Client: What is the phenylalanine that sits on a target helix, in the middle of this binding site?

Consultant: It belongs to a thioesterase domain-containing protein from unclassified Desulfobacterales, and lies near a strand that pairs with our 86-residue minibinder. The structures and binding effects here are all computed, and only experiments could confirm them.

Client: These are the sequences.

Target: MDGFKTRRVIRLKETDGAGVIFFVNYFAFAHETYELFMEEIGYSLGRIIQQESFLLPIVHAESDYHRMLKLEDSITIVLNVSRIGRTSFTVVYDYFLEDEELAATVKTVHVCVDKTTLKKRPIPEELRQALEEYEKA

Starting binder: GFRERMEEAFVKVVGGKRWTLEWSFEATELPDGTLKADVTAKLSRPDLPLEGSLSSKAPFVSEADARRFARETTEEFFRLFASQIQ

How do they meet?

Consultant: Binder strand 4 forms backbone hydrogen bonds along the target from Val59 to Tyr65. Binder helix 1 covers that phenylalanine, target Phe27, along with Phe23, His31 and Ile58. A binder loop reaches target Val113 and Leu118.

Client: All mutations are in the binder, and each candidate is compared with the parent, the best design so far. What about p.Pro59Gly, p.Arg79Thr and p.Phe81Glu?

Consultant: That candidate is predicted to bind worse. In helix 1, Phe81 rests against target Ile58 and Val59, while Glu81 keeps only Ile58. A charge probably suits this nonpolar patch poorly, though the other mutations, both at marginal contacts, may contribute.

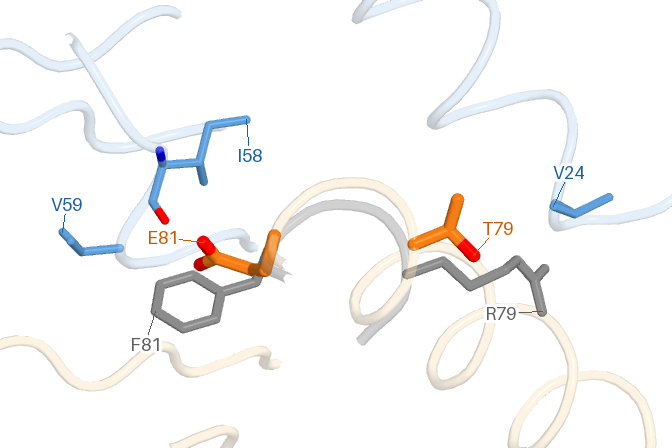
Binder p.Phe81Glu and p.Arg79Thr near target Val24, Ile58 and Val59, with old side chains gray, new ones orange and target residues blue. Throughout, dashed lines are the polar contacts of just the one model drawn; the text counts only contacts that most of the models share.

Client: And p.Glu51Leu with p.Thr73Ser?

Consultant: The modelled interaction gets weaker. Loop position 51 only grazes target Val59 with either side chain. In helix 1, Ser73 loses threonine's light touch on target Phe27. Such small differences leave the result largely unexplained.

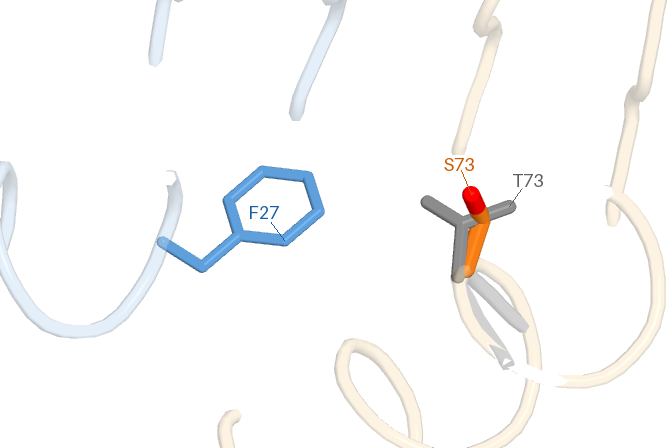
Binder p.Thr73Ser beside target Phe27.

Client: How about p.Leu50Phe, p.Gly52Glu, p.Pro59Ala and p.Phe69Met?

Consultant: It is far inferior by the score. Loop residue 50 moves from target Val113 to Val59, and Glu52 on strand 4 also presses against Val59, which binder Phe81 no longer contacts. Met69 keeps target Phe23 and Tyr65, and Ala59 stays peripheral. Crowding around Val59 is possible, but no mutation is isolated.

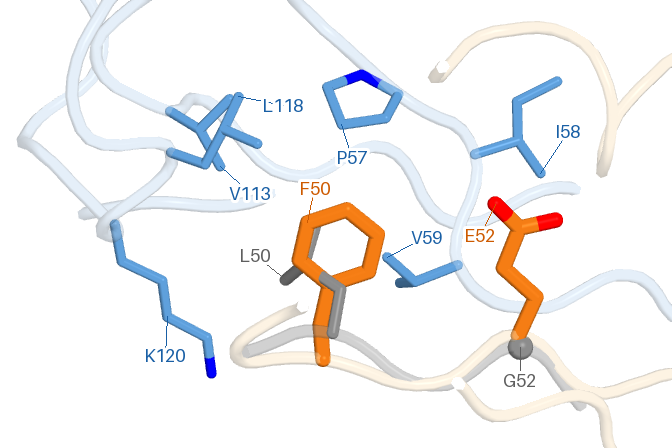
Binder p.Leu50Phe and p.Gly52Glu among target Pro57, Ile58, Val59, Val113, Leu118 and Lys120.

Client: What do p.Gly52Pro and p.Lys57Arg do?

Consultant: Predicted binding is about the same. Arg57 keeps strand 4's backbone bonds to target Ser63 and Tyr65 and forms a salt bridge with Asp64. Pro52, like glycine, merely brushes target Val59. The bridge may be worth little, or proline may offset it.

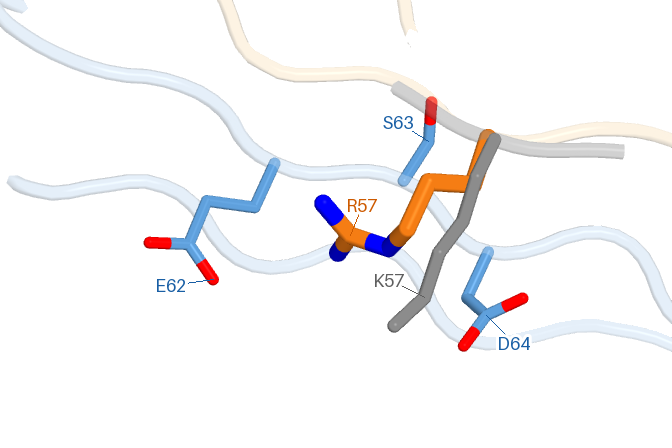
Binder p.Lys57Arg alongside target Glu62, Ser63 and Asp64.

Client: Suppose we combine p.Leu50Phe, p.Ser53Thr, p.Glu76Gly and p.Phe77Tyr?

Consultant: The combination is computed to be favorable, and all four carry forward in a new parent. Phe50 lies against target Pro57 and Val59. On strand 4, Thr53 keeps serine's bonds and adds one to the target Val59 backbone. In helix 1, Gly76 gives up most of glutamate's contact with target Val24 and Phe27, while Tyr77 reaches Phe27 as well as Ala61. Glycine may leave room for that ring. Phe50 also appears in a much poorer candidate, so context matters.

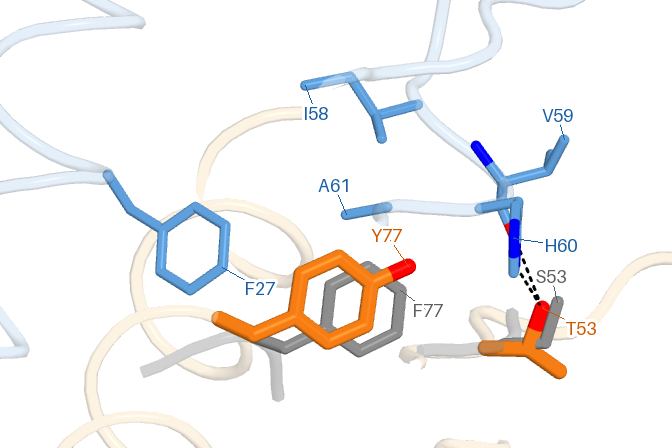
Binder p.Ser53Thr and p.Phe77Tyr with target Phe27, Ile58, Val59, His60 and Ala61.

Client: What happens with p.Thr53Ser, p.Thr73Ala and p.Gly76Glu?

Consultant: The candidate is inferior by the score. Ser53 drops the extra bond to target Val59, and Ala73 retains only a faint touch on Phe27. Glu76 again leans on target Val24 and Phe27, while binder Tyr77 loses Phe27 and Leu80 loses Ile58. A side chain at 76 may disturb its neighbors' fit.

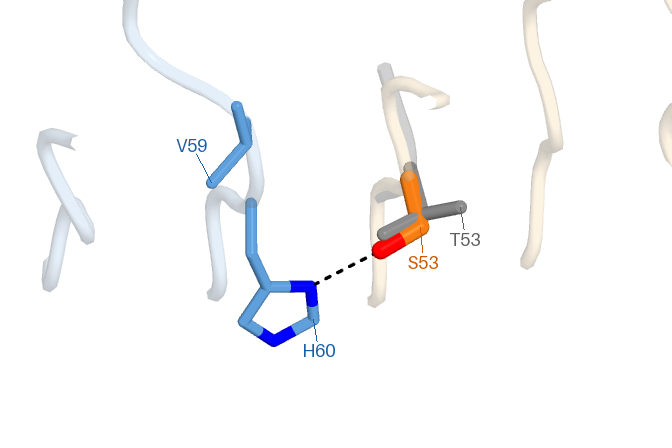
Binder p.Thr53Ser next to target Val59 and His60.

Client: And p.Phe2Trp, p.Ser55Arg, p.Glu72Asp and p.Gly76Val?

Consultant: Together they are computed to be unfavorable. Position 2 stays off the interface, and Arg55 preserves the strand pairing. In helix 1, Glu72 contacts target Phe22 and bonds to the Phe23 backbone, but the shorter Asp72 holds neither. Val76 settles on target Val24 and Phe27, and binder Tyr77 again loses Phe27. Lost reach and crowding are both plausible causes.

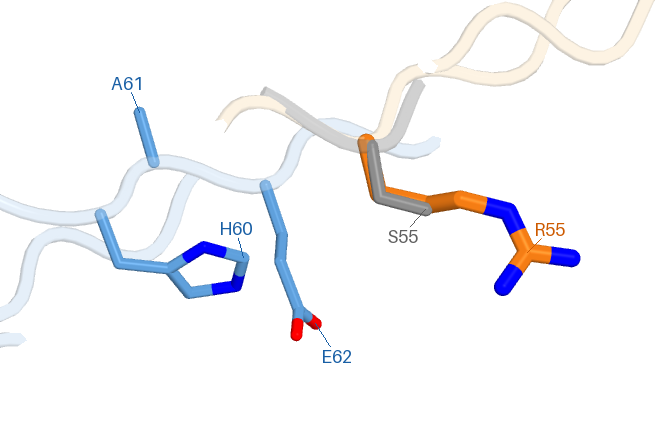
Binder p.Ser55Arg across from target His60, Ala61 and Glu62.

Client: What about p.Lys57Arg paired with p.Gln84Ser?

Consultant: The modelled interaction gets stronger, and both mutations join the parent. Arg57 adds a salt bridge to target Asp64. Late in helix 1, Ser84 keeps glutamine's contacts with target Pro57 and Ile58 and bonds to the Ile58 backbone. Binder Tyr77 also gains bonds to the backbone of target Ile58, Val59 and His60. Since Arg57 brings no net gain alongside Pro52, the bridge alone may not explain this.

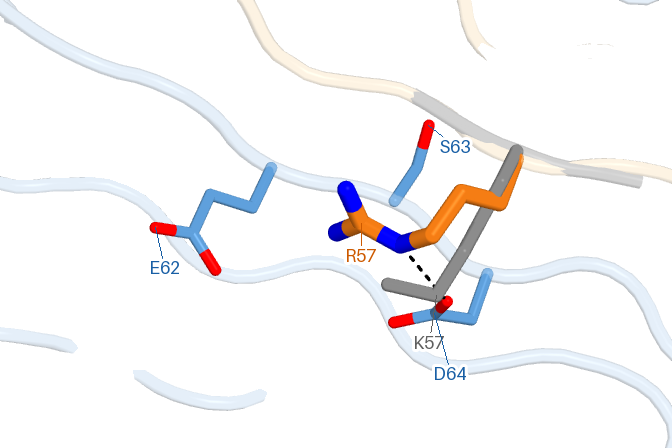
Binder p.Lys57Arg facing target Glu62, Ser63 and Asp64.

Client: How do p.Leu54Met, p.Ala58Thr, p.Phe69Met and p.Arg79Gln fare?

Consultant: That set is predicted to bind worse. On strand 4, Met54 still meets target Phe27 and Ala61, and Thr58 still meets Tyr65. In helix 1, Met69 keeps target Phe23 and Tyr65, while Gln79 loosens contact with Val24. The partners hardly change, so I can only infer that flexible methionines fit these aromatic surfaces less snugly.

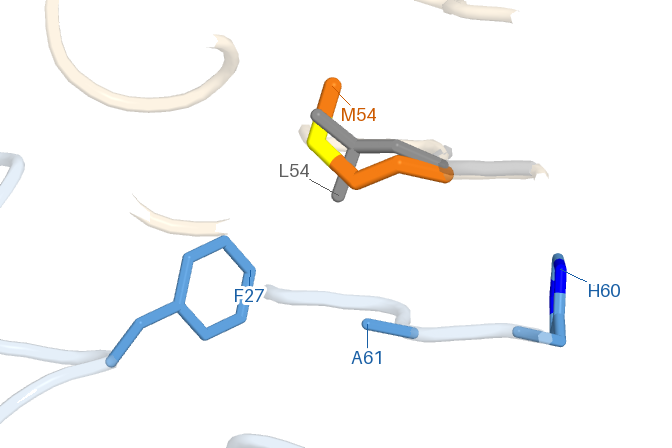
Binder p.Leu54Met near target Phe27, His60 and Ala61.

Client: And p.Ser55Lys, p.Val61Pro, p.Arg79Glu and p.Ile85Leu?

Consultant: They are computed to be roughly neutral, so the parent stands. Lys55 keeps the backbone bonds to target Ala61 and Ser63, Leu85 still touches Pro57, and loop position 61 has no steady partner. Glu79 loses target Val24, which suggests that contact is dispensable.

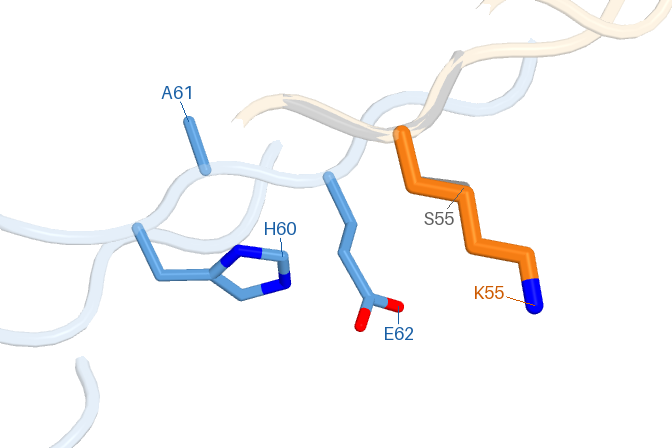
Binder p.Ser55Lys beside target His60, Ala61 and Glu62.

Client: What comes of p.Phe50Trp with p.Phe69His?

Consultant: The modelled interaction weakens. Trp50 extends beyond target Pro57 and Val59 to Val113 and Leu118, and His69 remains against Phe23 and Tyr65. Wider contact does not guarantee a better fit: tryptophan may be too bulky, or histidine too polar for its aromatic neighbors.

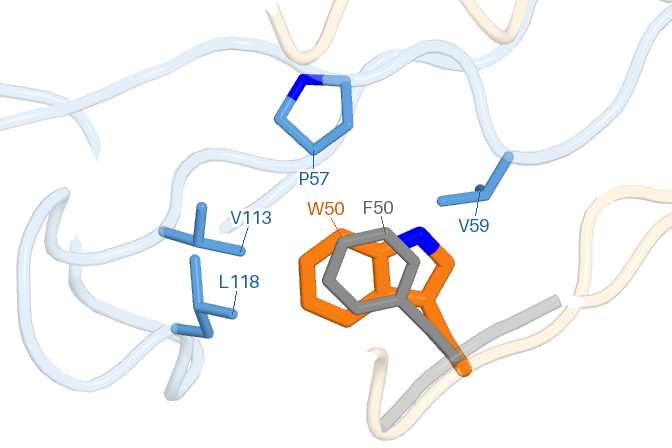
Binder p.Phe50Trp among target Pro57, Val59, Val113 and Leu118.

Client: How about p.Thr73Ala and p.Ser83Arg?

Consultant: The pair is about level by the score, and neither is kept. Ala73 sheds light contacts with target Phe23, Ser63 and Tyr65, and Arg83 loses serine's slight touch on His31. Binder Tyr77 also slips off target Phe27, so losing that contact does not necessarily carry a cost.

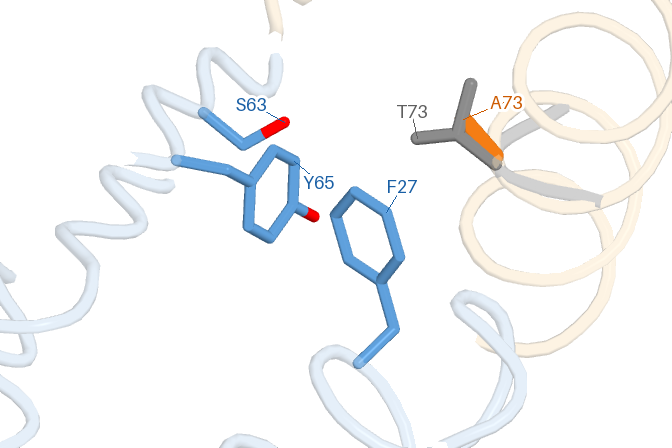
Binder p.Thr73Ala with target Phe27, Ser63 and Tyr65.

Client: And p.Pro49Val with p.Leu80Asn?

Consultant: This candidate is predicted to bind much worse. In helix 1, Leu80 nestles among target Phe27, His31 and Ile58. Asn80 keeps His31 and bonds to the Phe27 backbone, but loses the nonpolar packing on Phe27 and Ile58, probably a poor exchange. Val49 also loosens the loop's contact with target Leu118, so both may contribute.

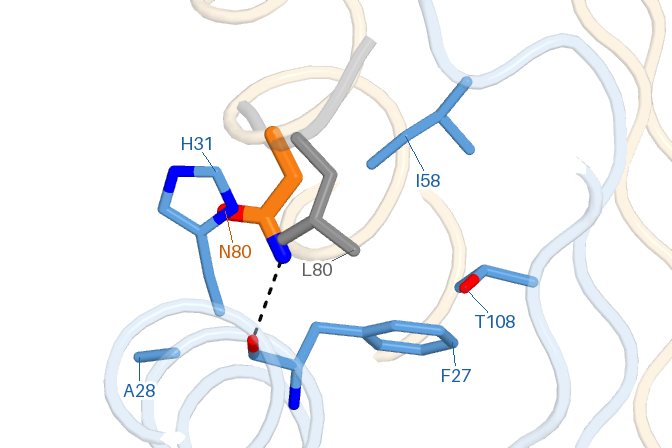
Binder p.Leu80Asn amid target Phe27, Ala28, His31, Ile58 and Thr108.

Client: What about p.Arg57Lys, p.Glu72Asp and p.Ser84Leu?

Consultant: They are computed to be unfavorable. Lys57 loses the salt bridge to target Asp64, and Asp72 falls short of Phe22 and the Phe23 backbone. Leu84 still touches target Pro57 and Ile58, but has no hydroxyl to bond with the Ile58 backbone. Each mutation removes a polar link, and their costs cannot be separated.

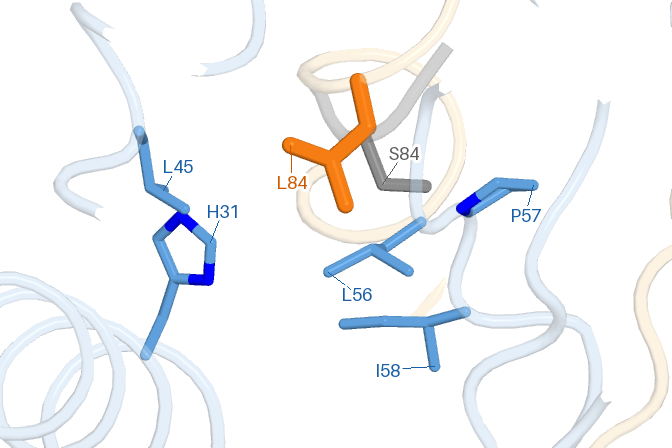
Binder p.Ser84Leu near target His31, Leu45, Leu56, Pro57 and Ile58.

Client: How do p.Glu4Arg, p.Leu21Ile and p.Ser55Lys compare?

Consultant: The candidate is superior by the score and becomes the parent. Positions 4 and 21, on binder strands 1 and 2, have no steady target contact, and Lys55 makes the same backbone bonds as serine. The contacts do not explain the gain. Added positive charge might suit this acidic target, but other candidates with Lys55 or Arg55 show no improvement.

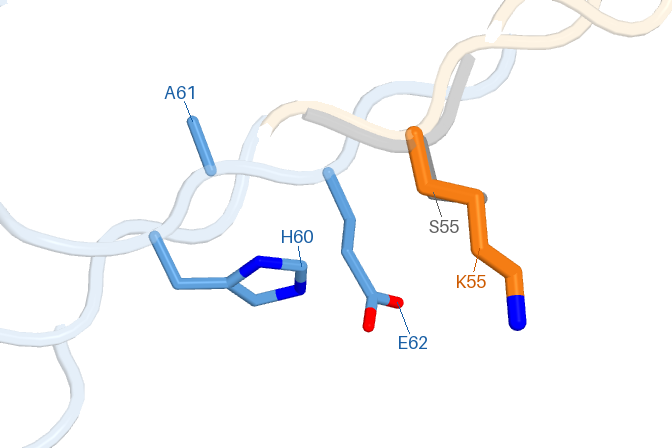
Binder p.Ser55Lys opposite target His60, Ala61 and Glu62.

Client: And p.Pro49Val, p.Phe50Leu and p.Ile85Val?

Consultant: The modelled interaction gets weaker. Val49 keeps target Leu118, Leu50 trades Val59 for Val113, and the shorter Val85 scarcely reaches Pro57. Binder Tyr77 and Phe81 also stop packing against target Ile58. The smaller side chains may leave this nonpolar patch underfilled.

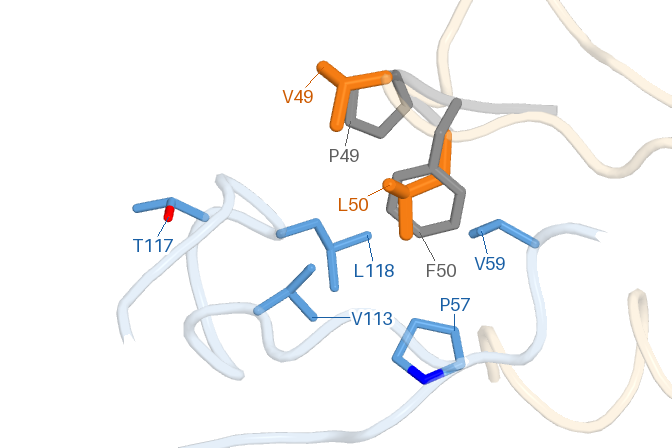
Binder p.Phe50Leu and p.Pro49Val by target Pro57, Val59, Val113, Thr117 and Leu118.

Client: Which design is best overall?

Consultant: The current parent, which is predicted to bind far better than the start, with a confidently modelled interface. It carries p.Glu4Arg, p.Leu21Ile, p.Leu50Phe, p.Ser53Thr, p.Ser55Lys, p.Lys57Arg, p.Glu76Gly, p.Phe77Tyr and p.Gln84Ser.

Final binder: GFRRRMEEAFVKVVGGKRWTIEWSFEATELPDGTLKADVTAKLSRPDLPFEGTLKSRAPFVSEADARRFARETTEGYFRLFASSIQ

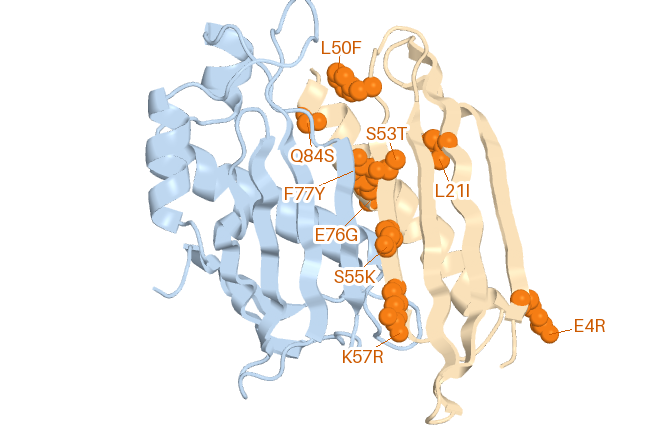
The whole final complex, with the target pale blue, the binder pale orange and side chains that differ from the start as orange spheres.

Client: So what does this target want from a binder?

Consultant: The predictions favor a strand, binder residues 53 to 57, paired with target Val59 through Tyr65 and flanked by nonpolar packing. On the binder, that means Leu54 and Leu80 against target Phe27, Phe69 against Phe23 and Tyr65, Phe81 against Ile58, Phe50 against Pro57 and Val59, and Pro49 against Leu118.

They also favor polar groups that reach the target backbone: binder Glu72 to Phe23, Tyr77 to Ile58 through His60, and Ser84 to Ile58. Thr53 and Arg57 belong to the favored set, although arginine's salt bridge to target Asp64 is not evident in the final model.

The changes to avoid in the binder are polar residues at 80 or 81, shortening Glu72, replacing Phe69 or Pro49, and filling the space at Gly76. Every candidate changes several positions, so these are inferences from combinations.